# Tuning a nanobody against a bacterial antitoxin-domain protein

The target is a bacterial antitoxin Xre/MbcA/ParS-like toxin-binding domain-containing protein.

Target sequence: MNLEQCYSSDEVWKYFVKIAKHEIASAAFNTNKSILDKLKRKLKKHNDIAYVAYYLLYNDSINWIERRIPALDNLMPIECLASEELTNRLREVLLRTPL

Starting nanobody, numbered sequentially along the chain: QVQLVESGGGLVQAGGSLRLSCAASGLTDSTRAMAWFRRAPGKEREFVAAIRLRVGATYYADSVKGRFTISRDHAKNTVSLQMNSLRPEDTAVYYCAATSAFFISEVMNPEGIDYWGQGTRVTVSA

Predicted complex (target, then binder):
């Protein structure tokens, strides 16, 4: 299965980033700022991906980005940042993450 | 059939602690969050805390933040609420809740809840 062929669009991604940011910014949401800041650094300023990963995977997100993922042909999420095509593949994997 | 059974309520002096538990049965894969709400005498039900079941993300009302902790015991399929530094204004009937909702605005709203327990009474004396 080739996730590159299924990338939804920049508009769908940006809309979900907005949702994730809004939810994390809520006063009720129990944010671990240390983990979120570390996630932003490890993802090399791809803050959009950092917010979405944290929102969907919470504190496990910091481990997930260095785990080999079958849906990414066993690449690690952080390895996908080497190209825009692989980065979009990572975005689509996140968009398809079960809630 | 989904059933939620609360336990652990009682009488405690201000500054004390209680631990509430909610035993859940019949939950489906569509259940995304469990929550605690409370209803004080003469007041509306209000959100206390919630936990997302898949990833363990937690949410707290401002009035309980830092004093209450919601947690899940995967082995027993229970959700607990540890209540520390209790105040007389925490006096209420506490309800366990379960929902397929994911977004915070729905989880924190009683209308976004699919299933309710019968409640357990907590009384905090001055």
């Amino acid at each position: 299965m080739n996730l590159e062929q299924c990338y939804s669009s920049d508009e769908v991604w940006k809309y979900f980033v907005k949702i994730a940011k809004h939810e994390i910014a809520s006063a009720a949401f129990n944010t671990n700022k240390s983990i979120l800041d570390k996630l932003k650094r490890k993802l090399k300023k791809h803050n959009d991906i950092a917010y979405v990963a944290y929102y969907l995977l919470y504190n496990d997100s910091i481990n997930w980005i260095e785990r080999r993922i079958p849906a990414l042909d066993n690449l690690m999420p952080i390895e996908c940042l080497a190209s825009e095509e692989l980065t979009n593949r990572l975005r689509e994997v996140l968009l398809r993450t079960p809630l | 059939q989904v059933q939620l059974v609360e336990s652990g309520g009682g009488l405690v002096q201000a500054g004390g602690s209680l631990r509430l538990s909610c035993a859940a049965s019949g939950l489906t894969d569509s259940t995304r969050a469990m929550a605690w709400f409370r209803r004080a005498p003469g007041k509306e039900r209000e959100f206390v805390a919630a936990i997302r079941l898949r990833v363990g993300a937690t949410y707290y009302a401002d009035s309980v933040k830092g004093r209450f902790t919601i947690s899940r015991d995967h082995a027993k399929n229970t959700v607990s609420l540890q209540m520390n530094s209790l105040r007389p204004e925490d006096t209420a009937v506490y309800y366990c809740a379960a929902t397929s909702a994911f977004f915070i605005s729905e989880v924190m709203n009683p209308e976004g809840i699919d299933y309710w327990g019968q409640g357990t009474r907590v009384t905090v004396s001055a």

All structures here are computed, and every effect on binding is an estimate that no experiment has tested.

## The CDR2 and CDR3 loops

How does binding shift, if at all, when the binder takes R54->S in CDR2 and F102->P in CDR3? The prediction shifts sharply downward, so the starting design remains the incumbent. R54 grazes target P98 and L99, and serine reaches only L99. F102 rests against target Y55 and L99, which proline merely brushes. Lost contact or a proline-constrained loop could be responsible, but the two mutations cannot be judged separately.

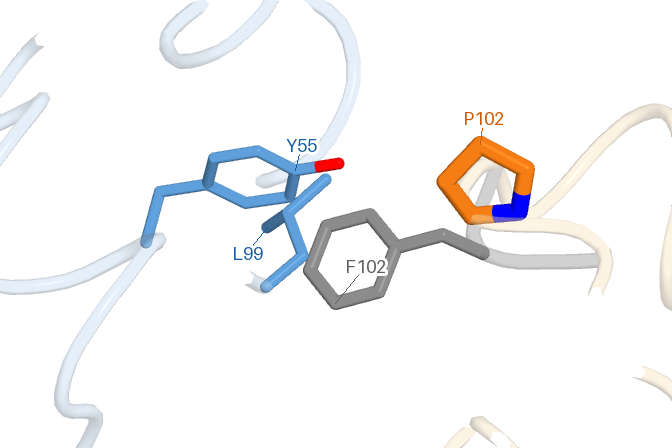
Binder F102->P beside target Y55 and L99, with the old side chain in gray, the new one in orange and target residues in blue. Each close-up shows one of several predicted models, with close polar atoms joined by dashes; the text counts only contacts that most of the models share.

Would F103->Y, one step along CDR3, make the binder better? Probably not; its predicted binding is far worse. Phenylalanine lies against target I19 and E23, both in a helix, while tyrosine keeps only I19. Binder R54 gains a hydrogen bond to the backbone of target L99, but binder F102 and I104 lose their packing with target Y55 and A28, respectively. Accommodating the added hydroxyl seems to disturb the neighboring residues.

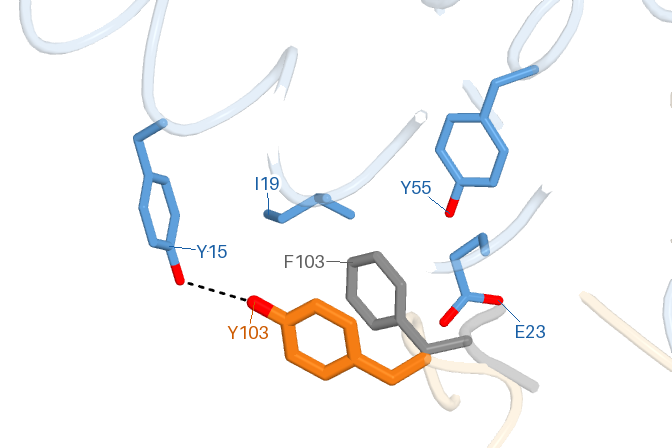
Binder F103->Y with target Y15, I19, E23 and Y55.

Is the candidate with A57->Y in CDR2 predicted to bind more strongly? No, it appears to bind much more weakly. Alanine sets its methyl group against target Y58, and with tyrosine there the binder has no reliable placement on the target. We therefore cannot read new contacts, but a reasonable inference is that the site has too little room for a ring.

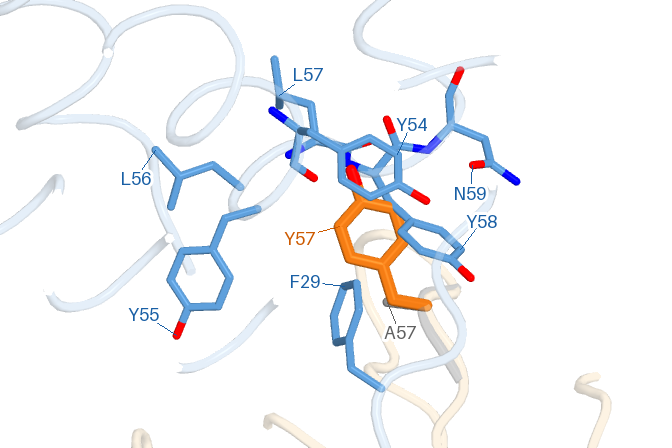
Binder A57->Y laid onto the incumbent's pose, among target F29 and Y54 through N59.

Is I104->E in CDR3 going to make binding worse, or better? Far worse, by prediction. Isoleucine nestles against target E23, S26 and A28, and its backbone forms a hydrogen bond to E23. The glutamate candidate yields no dependable pose. It would bring a negative charge close to the acidic target E23, so repulsion is a plausible cause.

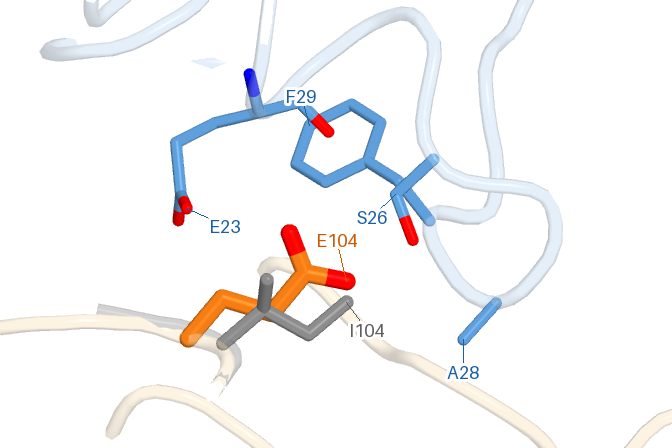
Binder I104->E overlaid on the incumbent's pose, near target E23, S26, A28 and F29.

Is V55->T in CDR2 expected to enhance affinity or reduce it? It is expected to reduce it greatly. Valine makes nonpolar contact with target L57 and Y58, whereas threonine leaves the binding arrangement uncertain. The two side chains have nearly the same shape, which suggests that the trouble is a hydroxyl replacing a methyl against a hydrophobic surface.

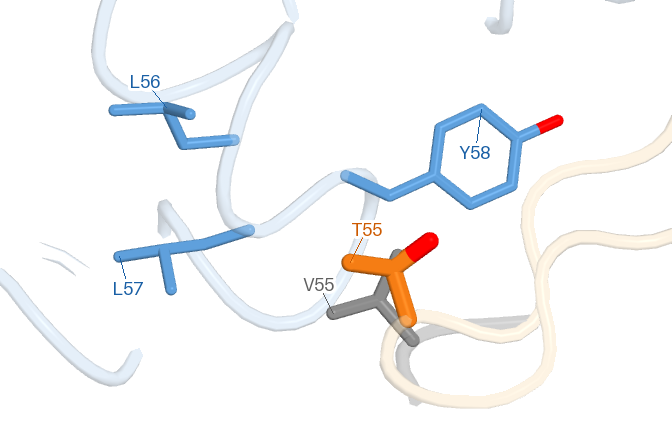
Binder V55->T superimposed on the incumbent's pose, beside target L56, L57 and Y58.

Gain, loss or no change from A57->F with Y59->L, both in CDR2? A large predicted loss. In the incumbent, A57 meets target Y58, and Y59 lies across target A28 and F29. The candidate cannot be placed with confidence. Crowding at binder position 57 would agree with the earlier tyrosine result, although giving up the ring at 59 may also cost something.

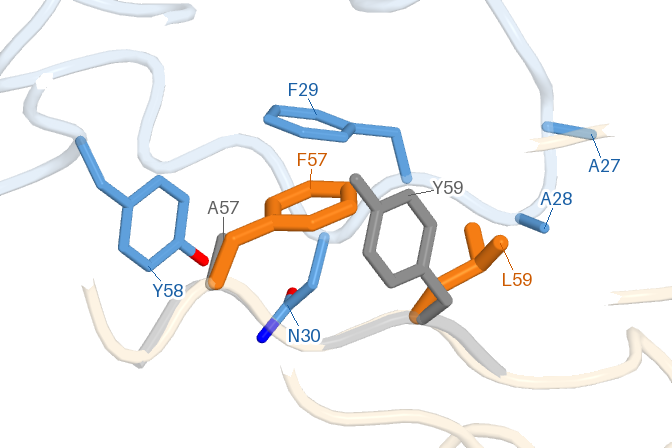
Binder A57->F and Y59->L laid onto the incumbent's pose, with target A27 through N30 and Y58.

## CDR3, CDR1 and the target's C-terminus

Can you tell which way binding moves, if it moves, with F102->M in CDR3? In the prediction it hardly moves, and the incumbent stays. Methionine keeps phenylalanine's contact with target L99 but gives up Y55, and binder I104 stops packing against target A28. Apparently the interface can manage without an aromatic ring at position 102.

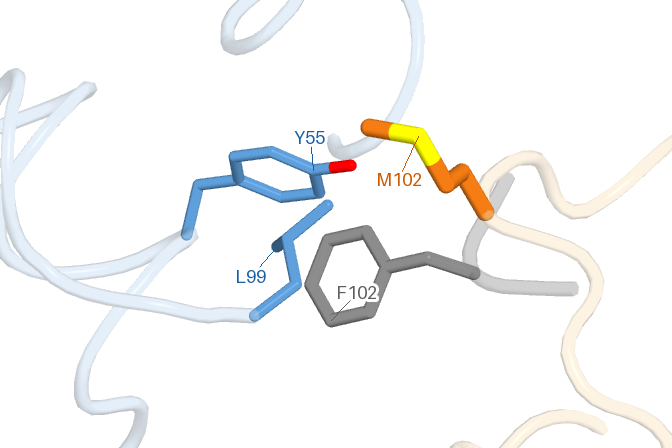
Binder F102->M with target Y55 and L99.

Would F102->T together with S105->R, both in CDR3, improve the binder? Probably, yes: predicted binding improves, and both mutations enter the incumbent. Threonine holds on to target L99 and lets go of Y55, much as methionine does. Neither serine nor arginine at binder position 105 touches the target consistently. These contacts do not explain the gain, and neither mutation can claim it alone.

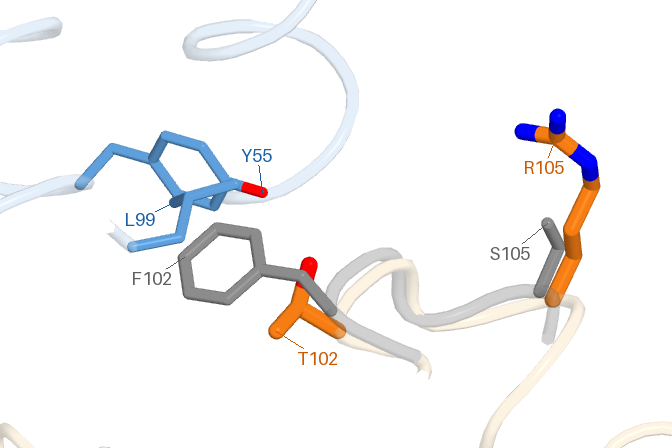
Binder F102->T and S105->R, shown with target Y55 and L99.

Is A33->F in CDR1 predicted to strengthen binding? Yes, the candidate appears to bind more strongly, and it becomes the incumbent. Neither alanine nor phenylalanine makes lasting contact with the target, but neighboring binder R32 now settles against target L99. Meanwhile, binder R54 loses hydrogen bonds to the backbone of target L56 and P98, and binder T102 loses its packing against L99. The benefit seems indirect, perhaps because the larger side chain repositions the loops.

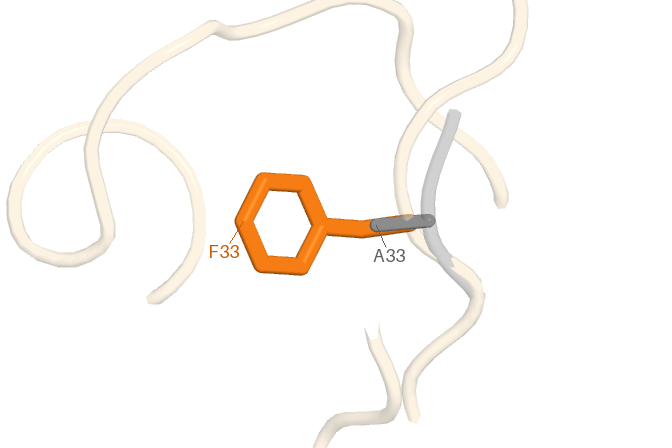
Binder A33->F, with no target residue close enough to be drawn.

Will R32->S, next door in CDR1, leave binding better or worse? Much worse, in the model. Arginine leans on target L99, while serine has no steady partner. Binder R54 regains its hydrogen bonds to target L56 and P98 but stops packing against P98. Hydrogen bonds also vanish between binder R52 and target Y55, and between binder I104 and target E23. The long arginine side chain may thus help seat the wider interface.

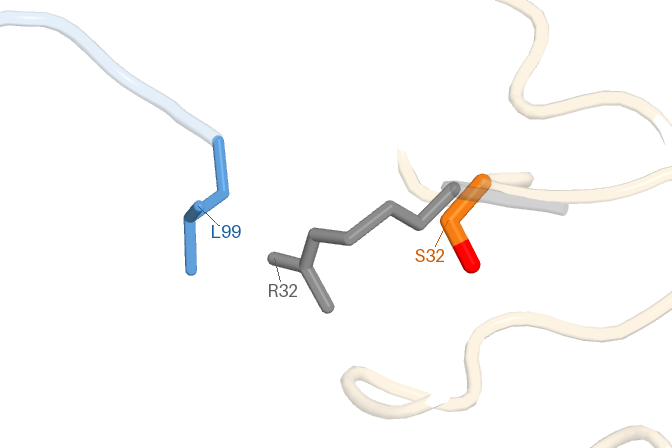
Binder R32->S beside target L99.

## Around target E23, N30 and Y58

Should we expect T58->Y in the binder's CDR2 to raise affinity or lower it? The expectation is a steep drop. Threonine pairs backbone to backbone with target N30 and also hydrogen-bonds to it through its side chain. With tyrosine, no trustworthy pose emerges. A bulky ring may keep the two backbones from approaching closely enough to pair.

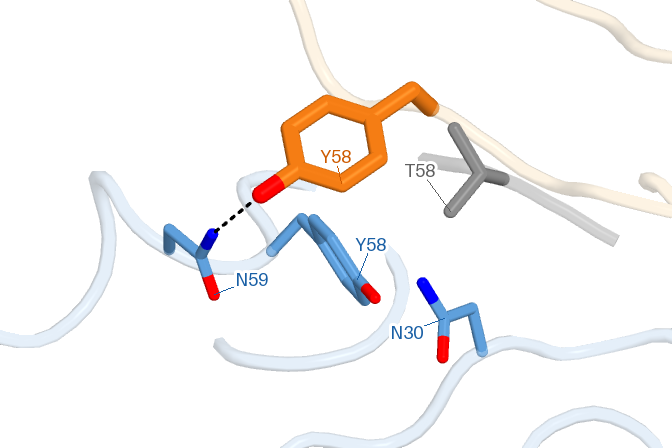
Binder T58->Y overlaid on the incumbent's pose, near target N30, Y58 and N59.

Do G56->D in CDR2 and I104->T in CDR3 bring a gain, a loss or no change? A predicted gain, and both are carried forward. Aspartate, like glycine before it, only skims target Y58. Threonine keeps isoleucine's backbone hydrogen bond to target E23 and adds a side-chain bond to the same residue. A small hydroxyl donor suits a carboxylate in a way that glutamate would not, making this an attractive explanation, though G56->D may contribute too.

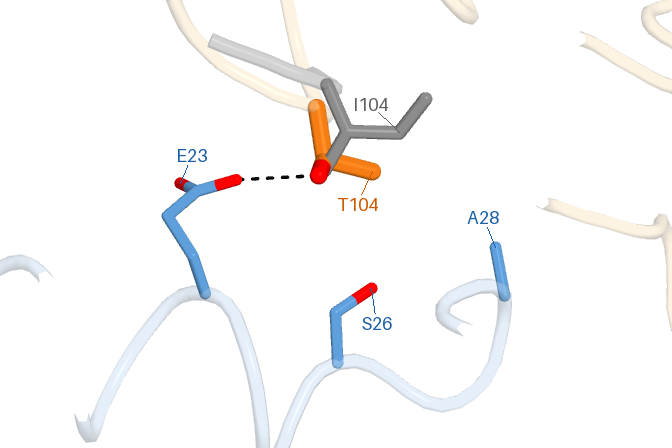
Binder I104->T with target E23, S26 and A28.

What happens to binding with V55->A in CDR2 and F103->L in CDR3? It is predicted to stay about level, so neither mutation is kept. Alanine retains target L57 but loses Y58, and leucine retains target E23 but loses I19. Binder R52 picks up a hydrogen bond to the backbone of target L56 and contact with L99, which may compensate. Smaller nonpolar residues seem tolerable here, at least together.

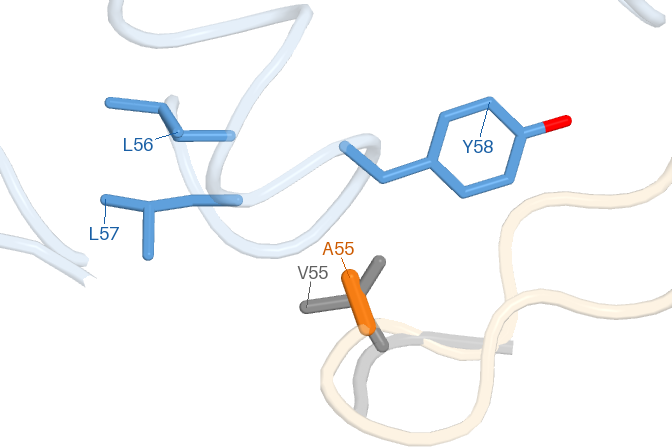
Binder V55->A beside target L56, L57 and Y58.

Would V55->L make a better binder? Probably not; it looks far worse in the prediction. Valine fits against target L57 and Y58, but the leucine candidate finds no convincing position. Leucine is hydrophobic too, so that property alone seems insufficient. Taken with threonine and alanine, it suggests that this CDR2 site needs a side chain that is both nonpolar and small.

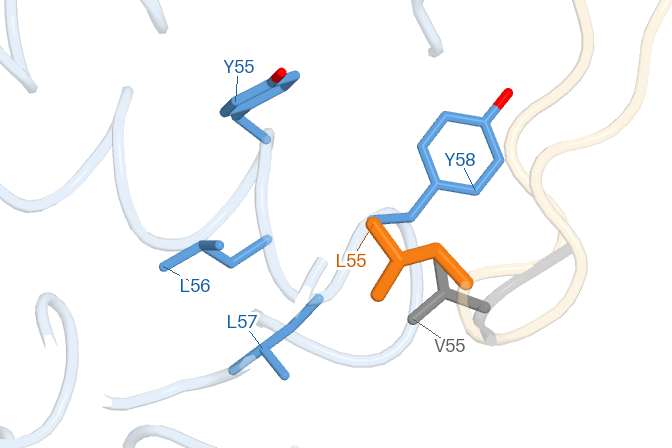
Binder V55->L laid onto the incumbent's pose, with target Y55 through Y58.

Is tighter binding predicted for the CDR2 pair A57->I and Y59->L? No, much weaker binding is predicted. The incumbent's A57 touches target Y58 and its Y59 covers target A28 and F29, while the candidate's placement is too uncertain to assign contacts. Isoleucine may crowd position 57 even without a ring. Because Y59->L again arrives with a larger residue at 57, its own effect remains unknown.

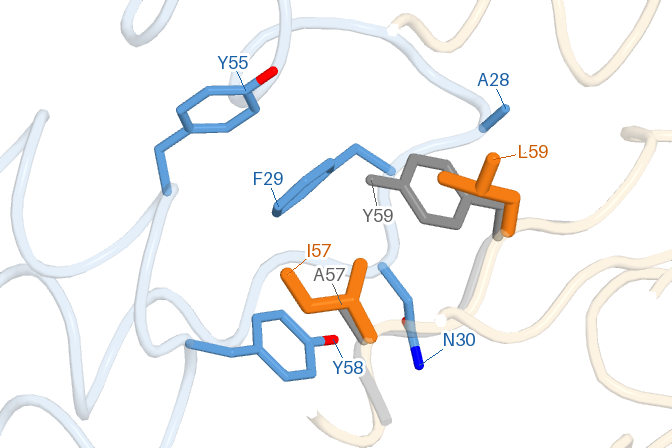
Binder A57->I and Y59->L with target A28, F29, N30, Y55 and Y58.

Is a candidate carrying R52->Q and T58->Y in CDR2 going to bind worse, or better? Far worse, according to the model. The incumbent's R52 hydrogen-bonds to the backbone of target Y55 and its T58 pairs with target N30, but the candidate has no credible pose. T58->Y is already damaging by itself, so we learn little about glutamine except that it offers no rescue.

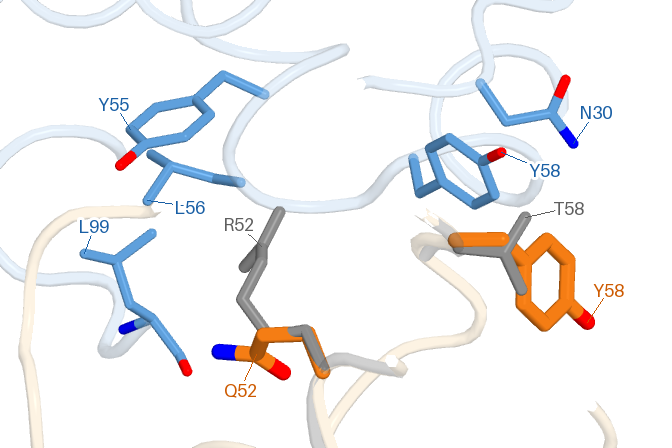
Binder R52->Q and T58->Y superimposed on the incumbent's pose, with target N30, Y55, L56, Y58 and L99.

Are T58->I in CDR2 and T102->R in CDR3 expected to enhance affinity or reduce it? They are expected to do neither, and the incumbent stands. Isoleucine preserves the backbone pairing with target N30 and replaces threonine's side-chain hydrogen bond with packing. Arginine lies against target L99, where T102 only grazes Y55 and L99. Unless the mutations offset each other, a compact, branched shape at binder position 58 may matter more than its hydroxyl.

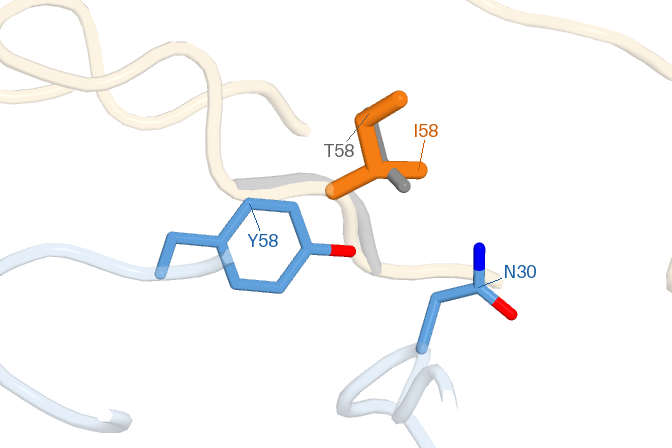
Binder T58->I beside target N30 and Y58.

Gain, loss or neither from D56->R with A57->T in CDR2? A heavy loss is predicted. D56 lightly touches target Y58 and A57 sits snugly against it, whereas the candidate cannot be reliably positioned. Even threonine may be too large or too polar for position 57, but the charge reversal at 56 could share the blame.

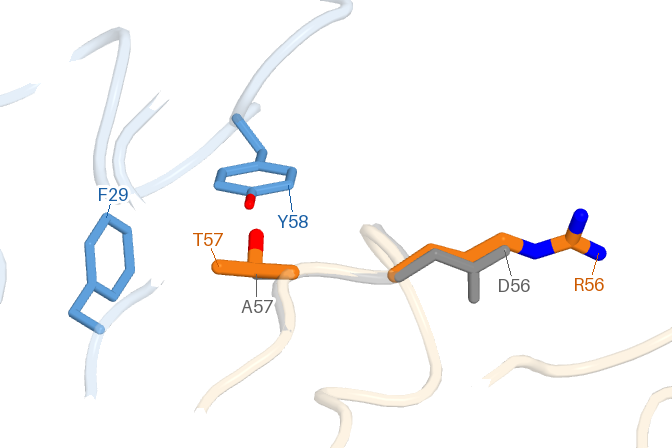
Binder D56->R and A57->T overlaid on the incumbent's pose, near target F29 and Y58.

How, if at all, does R105->Y in CDR3 shift binding? The prediction shows no real shift, so arginine stays. It just brushes target H22, and tyrosine makes no persistent contact with the target. That such different side chains fare alike suggests a position on the margin of the interface.

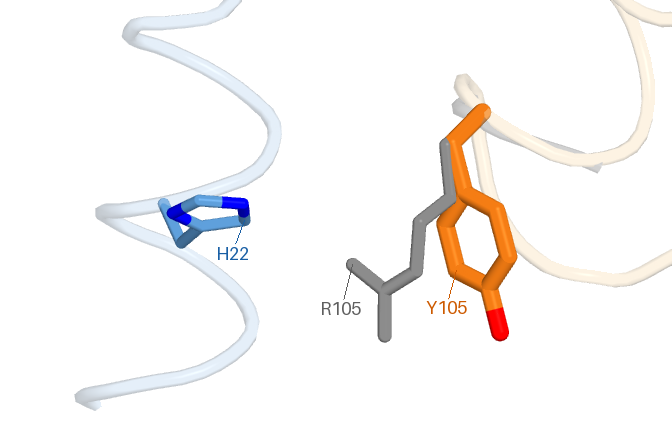
Binder R105->Y with target H22.

## The whole interface

The best design carries A33->F, G56->D, F102->T, I104->T and S105->R. It is predicted to bind far better than the starting nanobody, and its interface is modeled with confidence.

Final sequence: QVQLVESGGGLVQAGGSLRLSCAASGLTDSTRFMAWFRRAPGKEREFVAAIRLRVDATYYADSVKGRFTISRDHAKNTVSLQMNSLRPEDTAVYYCAATSATFTREVMNPEGIDYWGQGTRVTVSA

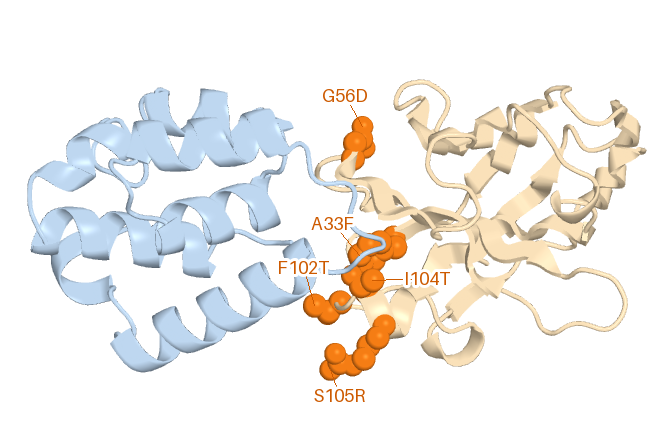
The final complex, with the target in pale blue, the binder in pale orange and the side chains that differ from the start as orange spheres.

So what does this target want from a binder? The predictions favor a close fit along its loop from A27 to N30. Binder T58 and Y60 pair with the backbones of target N30 and A28, respectively, and binder K65 hydrogen-bonds to the backbone of target A27. Binder Y59 covers target A28 and F29, with binder M108 also against A28. Position 58 suits threonine and seems to accept isoleucine, but tyrosine is best avoided.

Against target L57 and Y58, the predictions favor small nonpolar binder residues: valine or perhaps alanine at 55, and alanine at 57. Added bulk or polarity at 55 fares badly, as does every candidate that enlarges 57. Nearby, binder arginines are worth keeping, with R52 bonding to the backbone of target Y55, R54 lying on target P98 and L99, and R32 on target L99. Phenylalanine at binder position 33 appears to help indirectly.

At the target helix bearing I19 and E23, the predictions favor a nonpolar binder residue such as phenylalanine at 103, and the best design offers E23 a threonine hydroxyl from 104. Tyrosine at 103 and glutamate at 104 are disfavored. Binder positions 102 and 105 allow more variety, although proline at 102 remains suspect.